# Minibinder variants against a Stenotrophomonas DUF6869 protein

The target was a DUF6869 domain-containing protein from Stenotrophomonas.

Target sequence: MDVIDDLIQADGALAWRVIDGIRRINGSDRVLASLAAGPLEDFLVAHGEDCTSGIEALARHDVQLGRLLLGVWQGRLSEALWARIQSISLTGR

Starting minibinder, the first reference: MSRLKRRFAEFTGPGRDEVLAAHERLEEKYPDKPKYIDALIEQIFGADPELLEENLDEIAELFDDLAEN

Predicted complex (target, then binder):
Amino acid sequence: MDVIDDLIQADGALAWRVIDGIRRINGSDRVLASLAAGPLEDFLVAHGEDCTSGIEALARHDVQLGRLLLGVWQGRLSEALWARIQSISLTGR
Amino acid sequence: MSRLKRRFAEFTGPGRDEVLAAHERLEEKYPDKPKYIDALIEQIFGADPELLEENLDEIAELFDDLAEN
Repeated sequence: MDVIDDLIQADGALAWRVIDGIRRINGSDRVLASLAAGPLEDFLVAHGEDCTSGIEALARHDVQLGRLLLGVWQGRLSEALWARIQSISLTGR
Repeated sequence: MSRLKRRFAEFTGPGRDEVLAAHERLEEKYPDKPKYIDALIEQIFGADPELLEENLDEIAELFDDLAEN
């Protein structure tokens, strides 16, 4: 876990590309849940305010991304960011 | 050799040589970053050896996509 947090802190753009790439490889419920509950949540805590608009734009045309975001828990996310993540996952219908 | 590369080397089926070659290209582009990428892929796919094997071709494509940019 510490090594993954190191990537998120050192190169958030690359961390996102890896997360996004993995969900595109394998969108099974198991993979999406594993991504959401760990790496994606940590990524959003670190970078969510800067990245949510871009993620929102992608989710408009990609139902699987919405499904991925459904698995993210509030955890350490701020109230405002959490509300926005939930809105993105619901809007992707 | 990272834990993930060792696991790739243990495969005897199709995709083994290709994923190792793609990983080498990623290492040429990003000498210090692949250890972090390897850790994430191992976290998601590595708990189930069959999951890792089933997705070798796609993982190789991801390595090449990351190396292009």

All structures and binding effects described here were predicted by computation, and none is an experimental finding.

## 1. K33E, L40F and F45M

The variant with K33E, L40F and F45M was predicted to bind about as strongly as the reference, which was retained. In binder helix 3, Phe40 kept the hydrophobic partners of Leu40 and added target Ile19, while Met45 held target Ile22 but gave up Ile25 and Asn26. Binder Glu33 replaced a salt bridge to target Asp11 with a like-charge pairing, and the bridge from binder Asp48 to target Arg30 also disappeared. Gains and losses may have cancelled, or each may have mattered little.

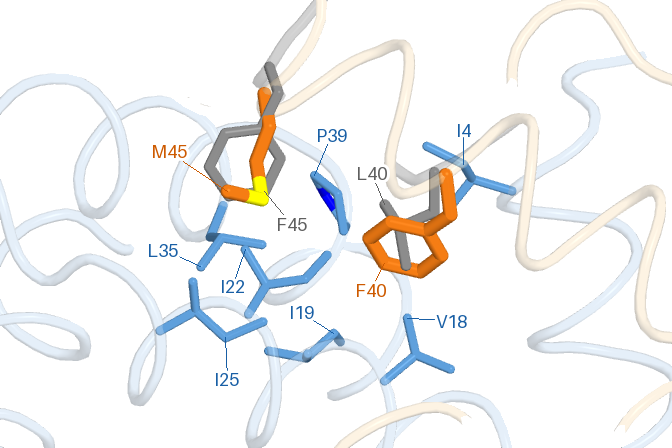
L40F and F45M, with old side chains in gray, new ones in orange, and target residues including Ile19, Ile22 and Ile25 in blue. Here and below, any dashes link polar atoms that lie close in one sampled model; a bond that most other predictions lack is treated as absent in the text.

## 2. A39S, L40A and N69L

With A39S, L40A and N69L, predicted binding suffered, and the changes were dropped. Binder Leu40 had lain against target Ile4, Val18, Ile22 and Pro39, whereas alanine reached only Ile4. Binder Ser39 still touched target Val3, and the terminal Leu69 settled against target Arg17, which lost its backbone hydrogen bond with binder Asp65. Leaving a hydrophobic patch underfilled at position 40 seemed the likeliest cause, though L40A was not tested alone.

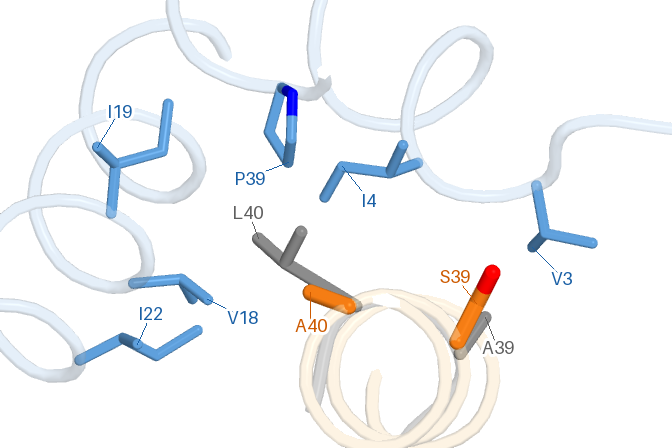
L40A and A39S with target residues including Val3, Ile4, Val18 and Ile22.

## 3. I59M

I59M left the binder likely on par with the reference in predicted affinity, and was not kept. Isoleucine and methionine at this helix 4 position both only grazed target Ile25, so there was probably little packing to gain or lose.

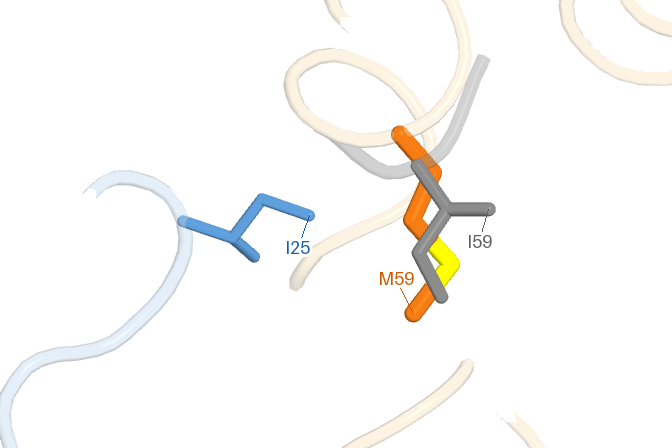
I59M beside target Ile25.

## 4. A39P

For the A39P variant, computed affinity stayed level with the reference, and alanine remained. Proline touched target Val3 as alanine had, with no evident penalty despite its tendency to disturb helices. Elsewhere, binder Lys33 lost its salt bridge to target Asp11 and lay near the like-charged target Arg17, which gained a backbone hydrogen bond with binder Asn69.

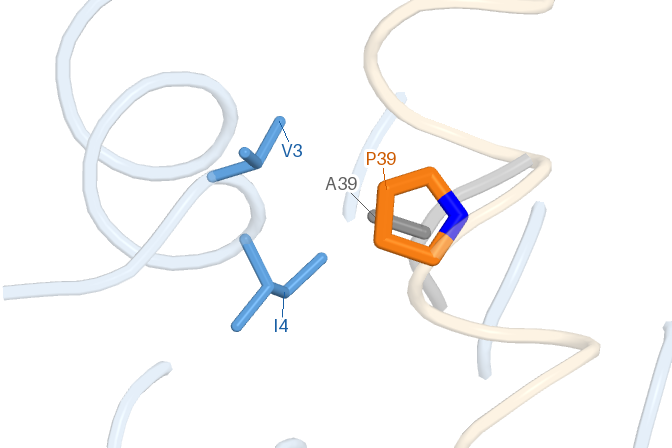
A39P beside target Val3 and Ile4.

## 5. Y36Q

Given Y36Q, modelled binding rose, and this variant became the reference. In binder helix 3, Tyr36 had rested on target Val3, Asp6 and Leu7, and glutamine kept Val3 and Leu7. New contacts appeared between binder Ala39 and target Ile4, binder Ile44 and target Pro39, and binder Leu51 and target Val31. Exchanging a bulky ring for a slimmer, flexible side chain may have let the helix seat more closely.

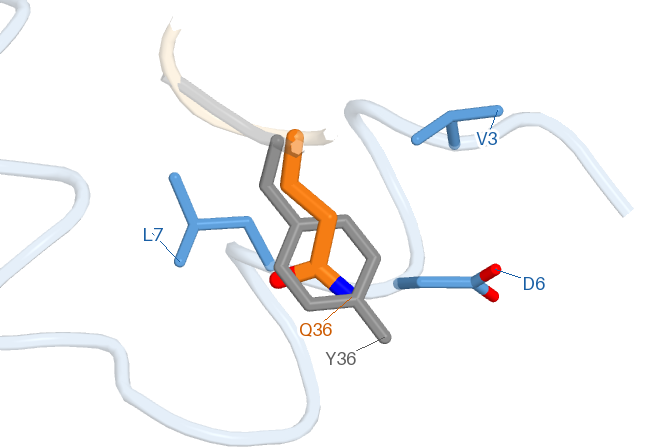
Y36Q with target Val3, Asp6 and Leu7.

## 6. T12S

The T12S variant seemed, in the prediction, to bind about as strongly as the new reference, and was set aside. Neither threonine nor serine in this binder loop made lasting contact with the target, consistent with the missing methyl group mattering little.

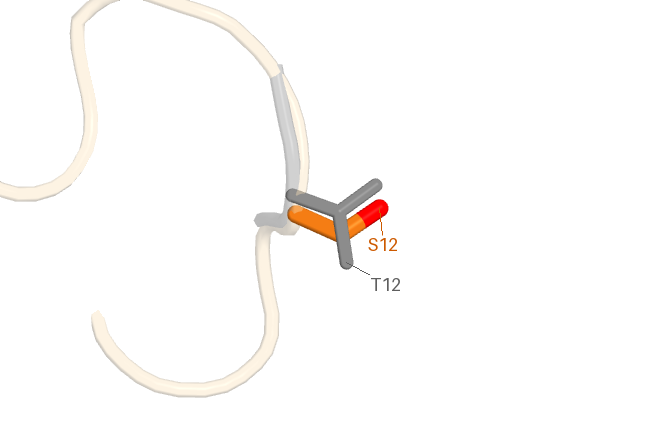
T12S, with no target residue near enough to be drawn.

## 7. A47G

As for A47G, predicted binding was unaffected, and the reference stood. Binder Ala47 sat in a loop with no stable target partner, and glycine only brushed target Arg30. Any extra backbone freedom apparently brought no net benefit.

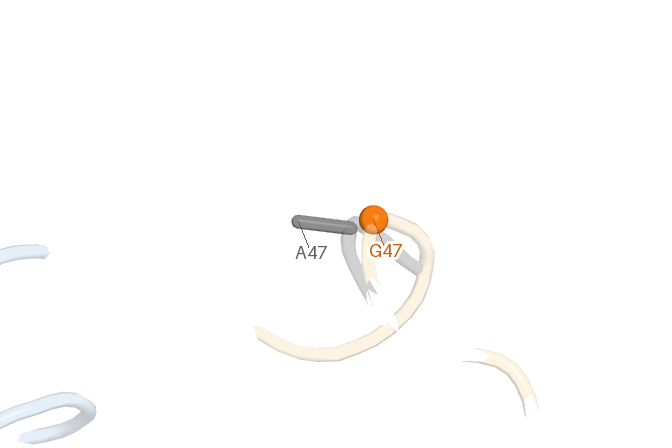
A47G, with no target residue close enough to appear.

## 8. L66I

L66I gave a binder expected to be on par with the reference, so leucine stayed. In helix 4, binder Leu66 had leaned on target Arg17 and Val18, while isoleucine met Leu14 and Arg17. Binder Tyr30 lost its own contact with target Leu14. This looked like an even exchange of packing between aliphatic side chains of equal size.

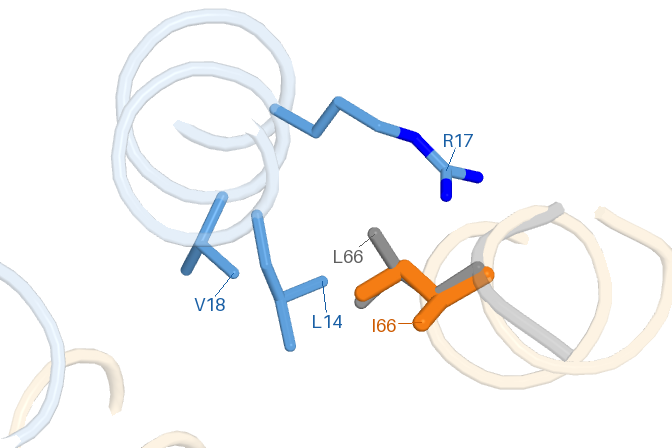
L66I with target Leu14, Arg17 and Val18.

## 9. I37Q

For the I37Q variant, predicted affinity fell relative to the reference, and the change was discarded. Binder Ile37, in helix 3, had touched target Val18, and glutamine touched both Val18 and Leu14. Binder Ile41 picked up target Ile22, but binder Tyr30 and Leu51 lost target Leu14 and Val31, respectively. Despite its wider reach, the amide probably suited this nonpolar surface poorly, since burying a polar group without a hydrogen-bond partner is costly.

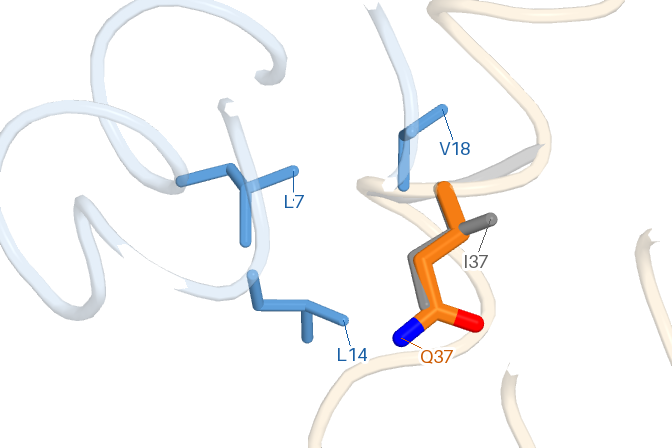
I37Q with target Leu7, Leu14 and Val18.

## 10. D48Y

Computed binding stayed level with D48Y, which was not adopted. The binder's loop residue Asp48 had formed a salt bridge with target Arg30, and tyrosine lay against that arginine instead. Either the ring made up for the lost charge pair, or the bridge had contributed little.

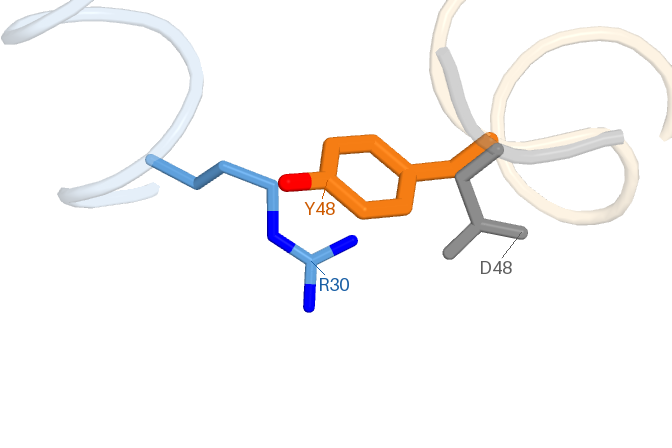
D48Y beside target Arg30.

## 11. L66Y

The L66Y variant was predicted to bind less strongly than the reference, and was dropped. Binder Tyr66 kept leucine's contacts with target Arg17 and Val18 and added a hydrogen bond to the Arg17 backbone. Binder Leu62 gained target Ile22, but binder Tyr30 parted from target Leu14 and binder Asn55 stopped packing against target Ile25. As isoleucine had been tolerated here, the larger ring may have disturbed the surrounding fit by more than a hydrogen bond could repay.

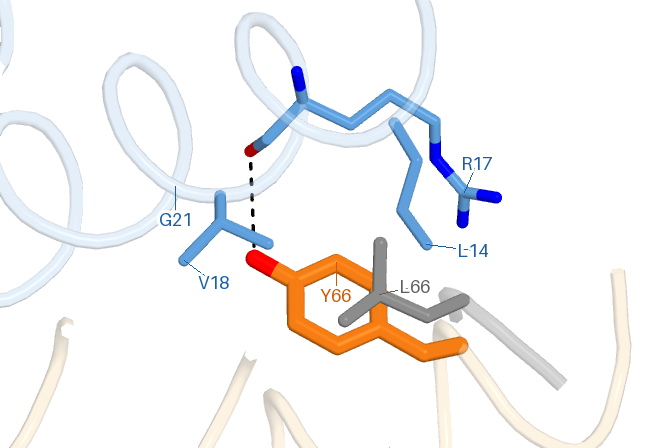
L66Y with target Leu14, Arg17, Val18 and Gly21.

## 12. Y30L, D48V and N69D

With Y30L, D48V and N69D, modelled binding was unaffected, and none was carried forward. Binder Leu30 scarcely reached target Leu14, where tyrosine had rested, and binder Asp69 was as marginal to target Arg17 as asparagine had been. Binder Val48 replaced the salt bridge to target Arg30 with simple packing, again suggesting that the bridge was dispensable.

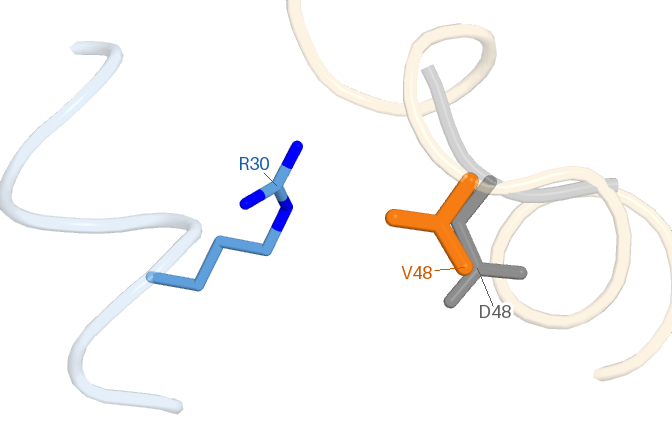
D48V beside target Arg30.

## 13. Q36I, L40V and N69R

Q36I, L40V and N69R together gave a binder predicted to be looser than the reference, which was retained. Binder Ile36 kept glutamine's contacts with target Val3 and Leu7. The shorter binder Val40 held target Ile4 and Val18 but lost Pro39, and binder Arg69 brought a positive charge against target Arg17. Both thinner packing and repulsion were plausible causes, and a cost from replacing Gln36 could not be excluded.

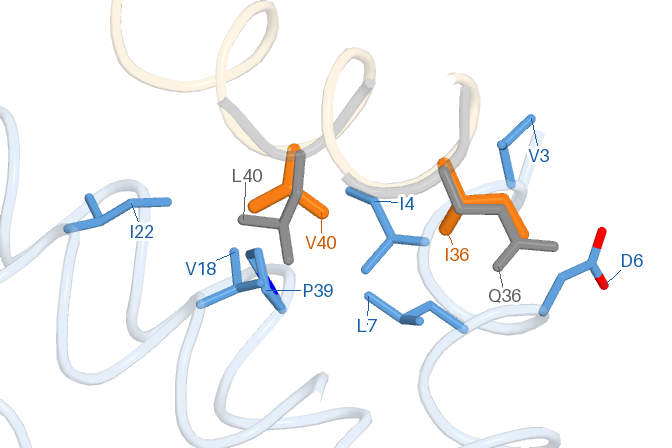
L40V and Q36I with target residues including Val3, Ile4, Leu7, Val18 and Pro39.

## 14. K33Y

For the K33Y variant, predicted affinity rose, and it became the reference, carrying Y36Q with it. Binder Lys33, in a loop, had paired with target Asp11 and touched Leu14, whereas tyrosine lay on target Leu7 and Ala10. Nearby, binder Gln36 gained contact with target Ile4 and hydrogen bonds to the backbone of target Asp6 and Leu7.

The ring's nonpolar packing and the better-anchored glutamine probably outweighed the losses. Besides the salt bridge, these were the contacts of binder Ala39 and Gln43 with target Ile4, and of binder Leu40 with target Val18.

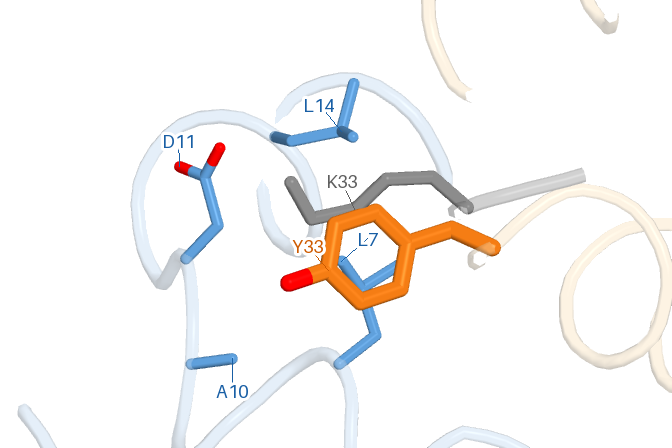
K33Y with target Leu7, Ala10, Asp11 and Leu14.

## 15. A47G

Given A47G on the updated reference, computed binding stayed level, and alanine was again retained. As before, glycine made only glancing contact with target Arg30, from a loop position where alanine had no regular partner.

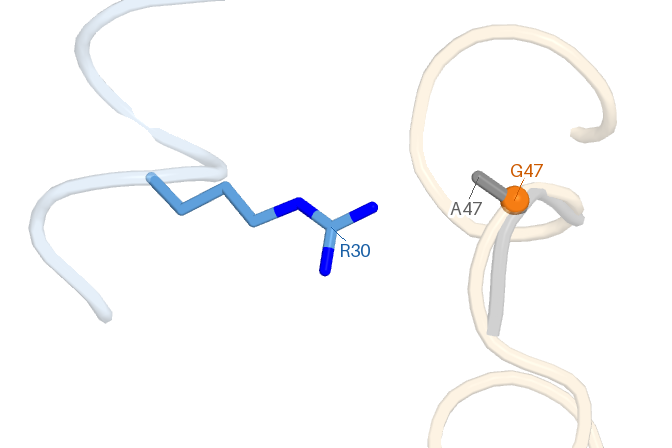
A47G near target Arg30.

## 16. A9I, T12S and P34I

The variant with A9I, T12S and P34I was predicted to bind more strongly than the reference and replaced it. None of these binder positions, in helix 1, a loop and helix 3 respectively, touched the target consistently before or after, so the contacts did not explain the gain. An effect on the binder's own conformation was possible. T12S alone had been neutral on an earlier reference, but no single change could be credited.

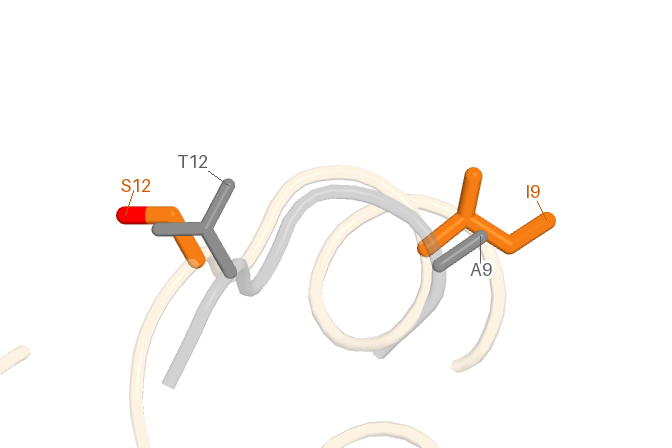
A9I and T12S, with no target residue near enough to be drawn.

## 17. I37A, E58R and L66I

With I37A, E58R and L66I, predicted binding suffered severely, and the variant was discarded. Binder Ala37 lost isoleucine's contact with target Val18 and only skimmed Ile4. In helix 4, binder Arg58 stayed against target Ile25 and added a hydrogen bond to its backbone. Binder Ile66 met target Leu14 and Val18 but lost both the packing and the backbone hydrogen bond that Leu66 had made with Arg17.

The earlier I37Q result made the loss of Ile37 a reasonable suspect. However, L66I had been neutral only on an older reference, where it kept target Arg17, and E58R was not tested alone.

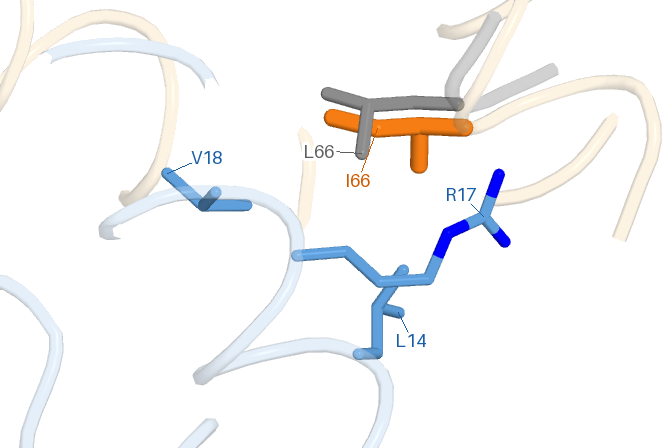
L66I beside target Leu14, Arg17 and Val18.

## 18. I44V

I44V left the binder's modelled affinity about equal to the reference's, and was not kept. Binder Ile44, in helix 3, had covered target Val31, Ser34 and Leu35, and valine lost only Ser34. Retaining the hydrophobic partners appeared to be enough.

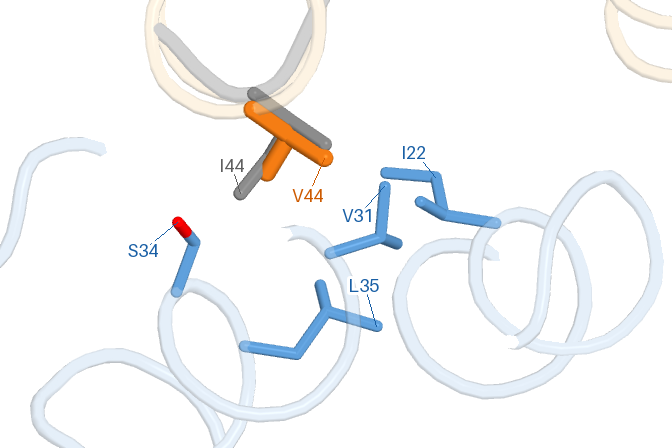
I44V with target Ile22, Val31, Ser34 and Leu35.

## 19. I37Y, N55W and E58W

For the variant with I37Y, N55W and E58W, predicted affinity fell far below that of the reference, which stood. Binder Ile37 had touched target Val18, and binder Asn55 and Glu58 had both rested on target Ile25. The variant could not be placed reliably on the target, so its contacts were unknown. The large aromatic side chains may have crowded the interface, but their separate effects could not be resolved.

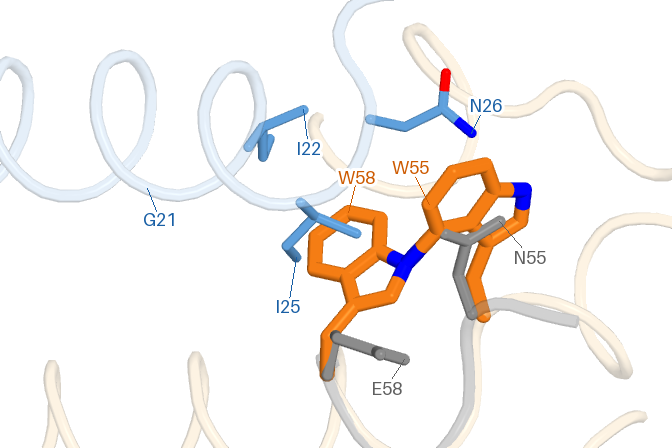
E58W and N55W laid onto the reference's pose, near target Gly21, Ile22, Ile25 and Asn26.

## The final design

The best design was variant 16, which carried A9I, T12S, K33Y, P34I and Y36Q. It was predicted to bind far more strongly than the starting design, and its interface was modelled with confidence.

Final sequence: MSRLKRRFIEFSGPGRDEVLAAHERLEEKYPDYIKQIDALIEQIFGADPELLEENLDEIAELFDDLAEN

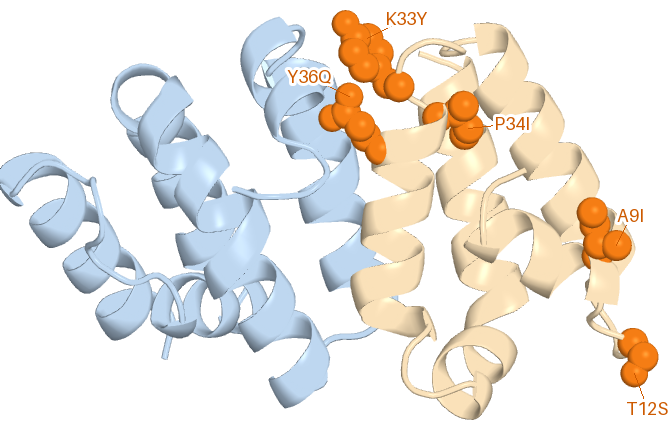
The whole final complex, with the target in pale blue, the binder in pale orange and the side chains that differ from the start as orange spheres.

## What this target wants from a binder

The predictions favored a largely hydrophobic face on binder helix 3. In the final design, its Ile37 met target Val18, its Leu40 met target Val3, Ile4, Ile22 and Pro39, its Ile41 and Phe45 shared target Ile22, and its Ile44 covered target Val31, Ser34 and Leu35. Position 37 did best with isoleucine, position 40 appeared to need the bulk of leucine or phenylalanine, and position 44 accepted isoleucine or valine. From helix 4, binder Asn55, Glu58 and Leu62 gathered around target Ile25, while binder Asp65 and Leu66 held target Arg17, with a medium aliphatic side chain preferred at 66.

The gains traceable to single changes lay around target Leu7. There the predictions favored tyrosine at binder position 33, lying on nonpolar side chains, and glutamine at 36, able to hydrogen-bond to the target backbone. The salt bridges from binder positions 33 and 48 were replaceable. A9I, T12S and P34I were favored as a set, for reasons the contacts did not reveal.

The predictions disfavored a polar glutamine at binder position 37 and a bulky tyrosine at 66. On the weaker evidence of combined changes, they also argued against shrinking 37 or 40, placing a positive charge at 69 beside target Arg17, and putting large aromatics at 37, 55 and 58 together.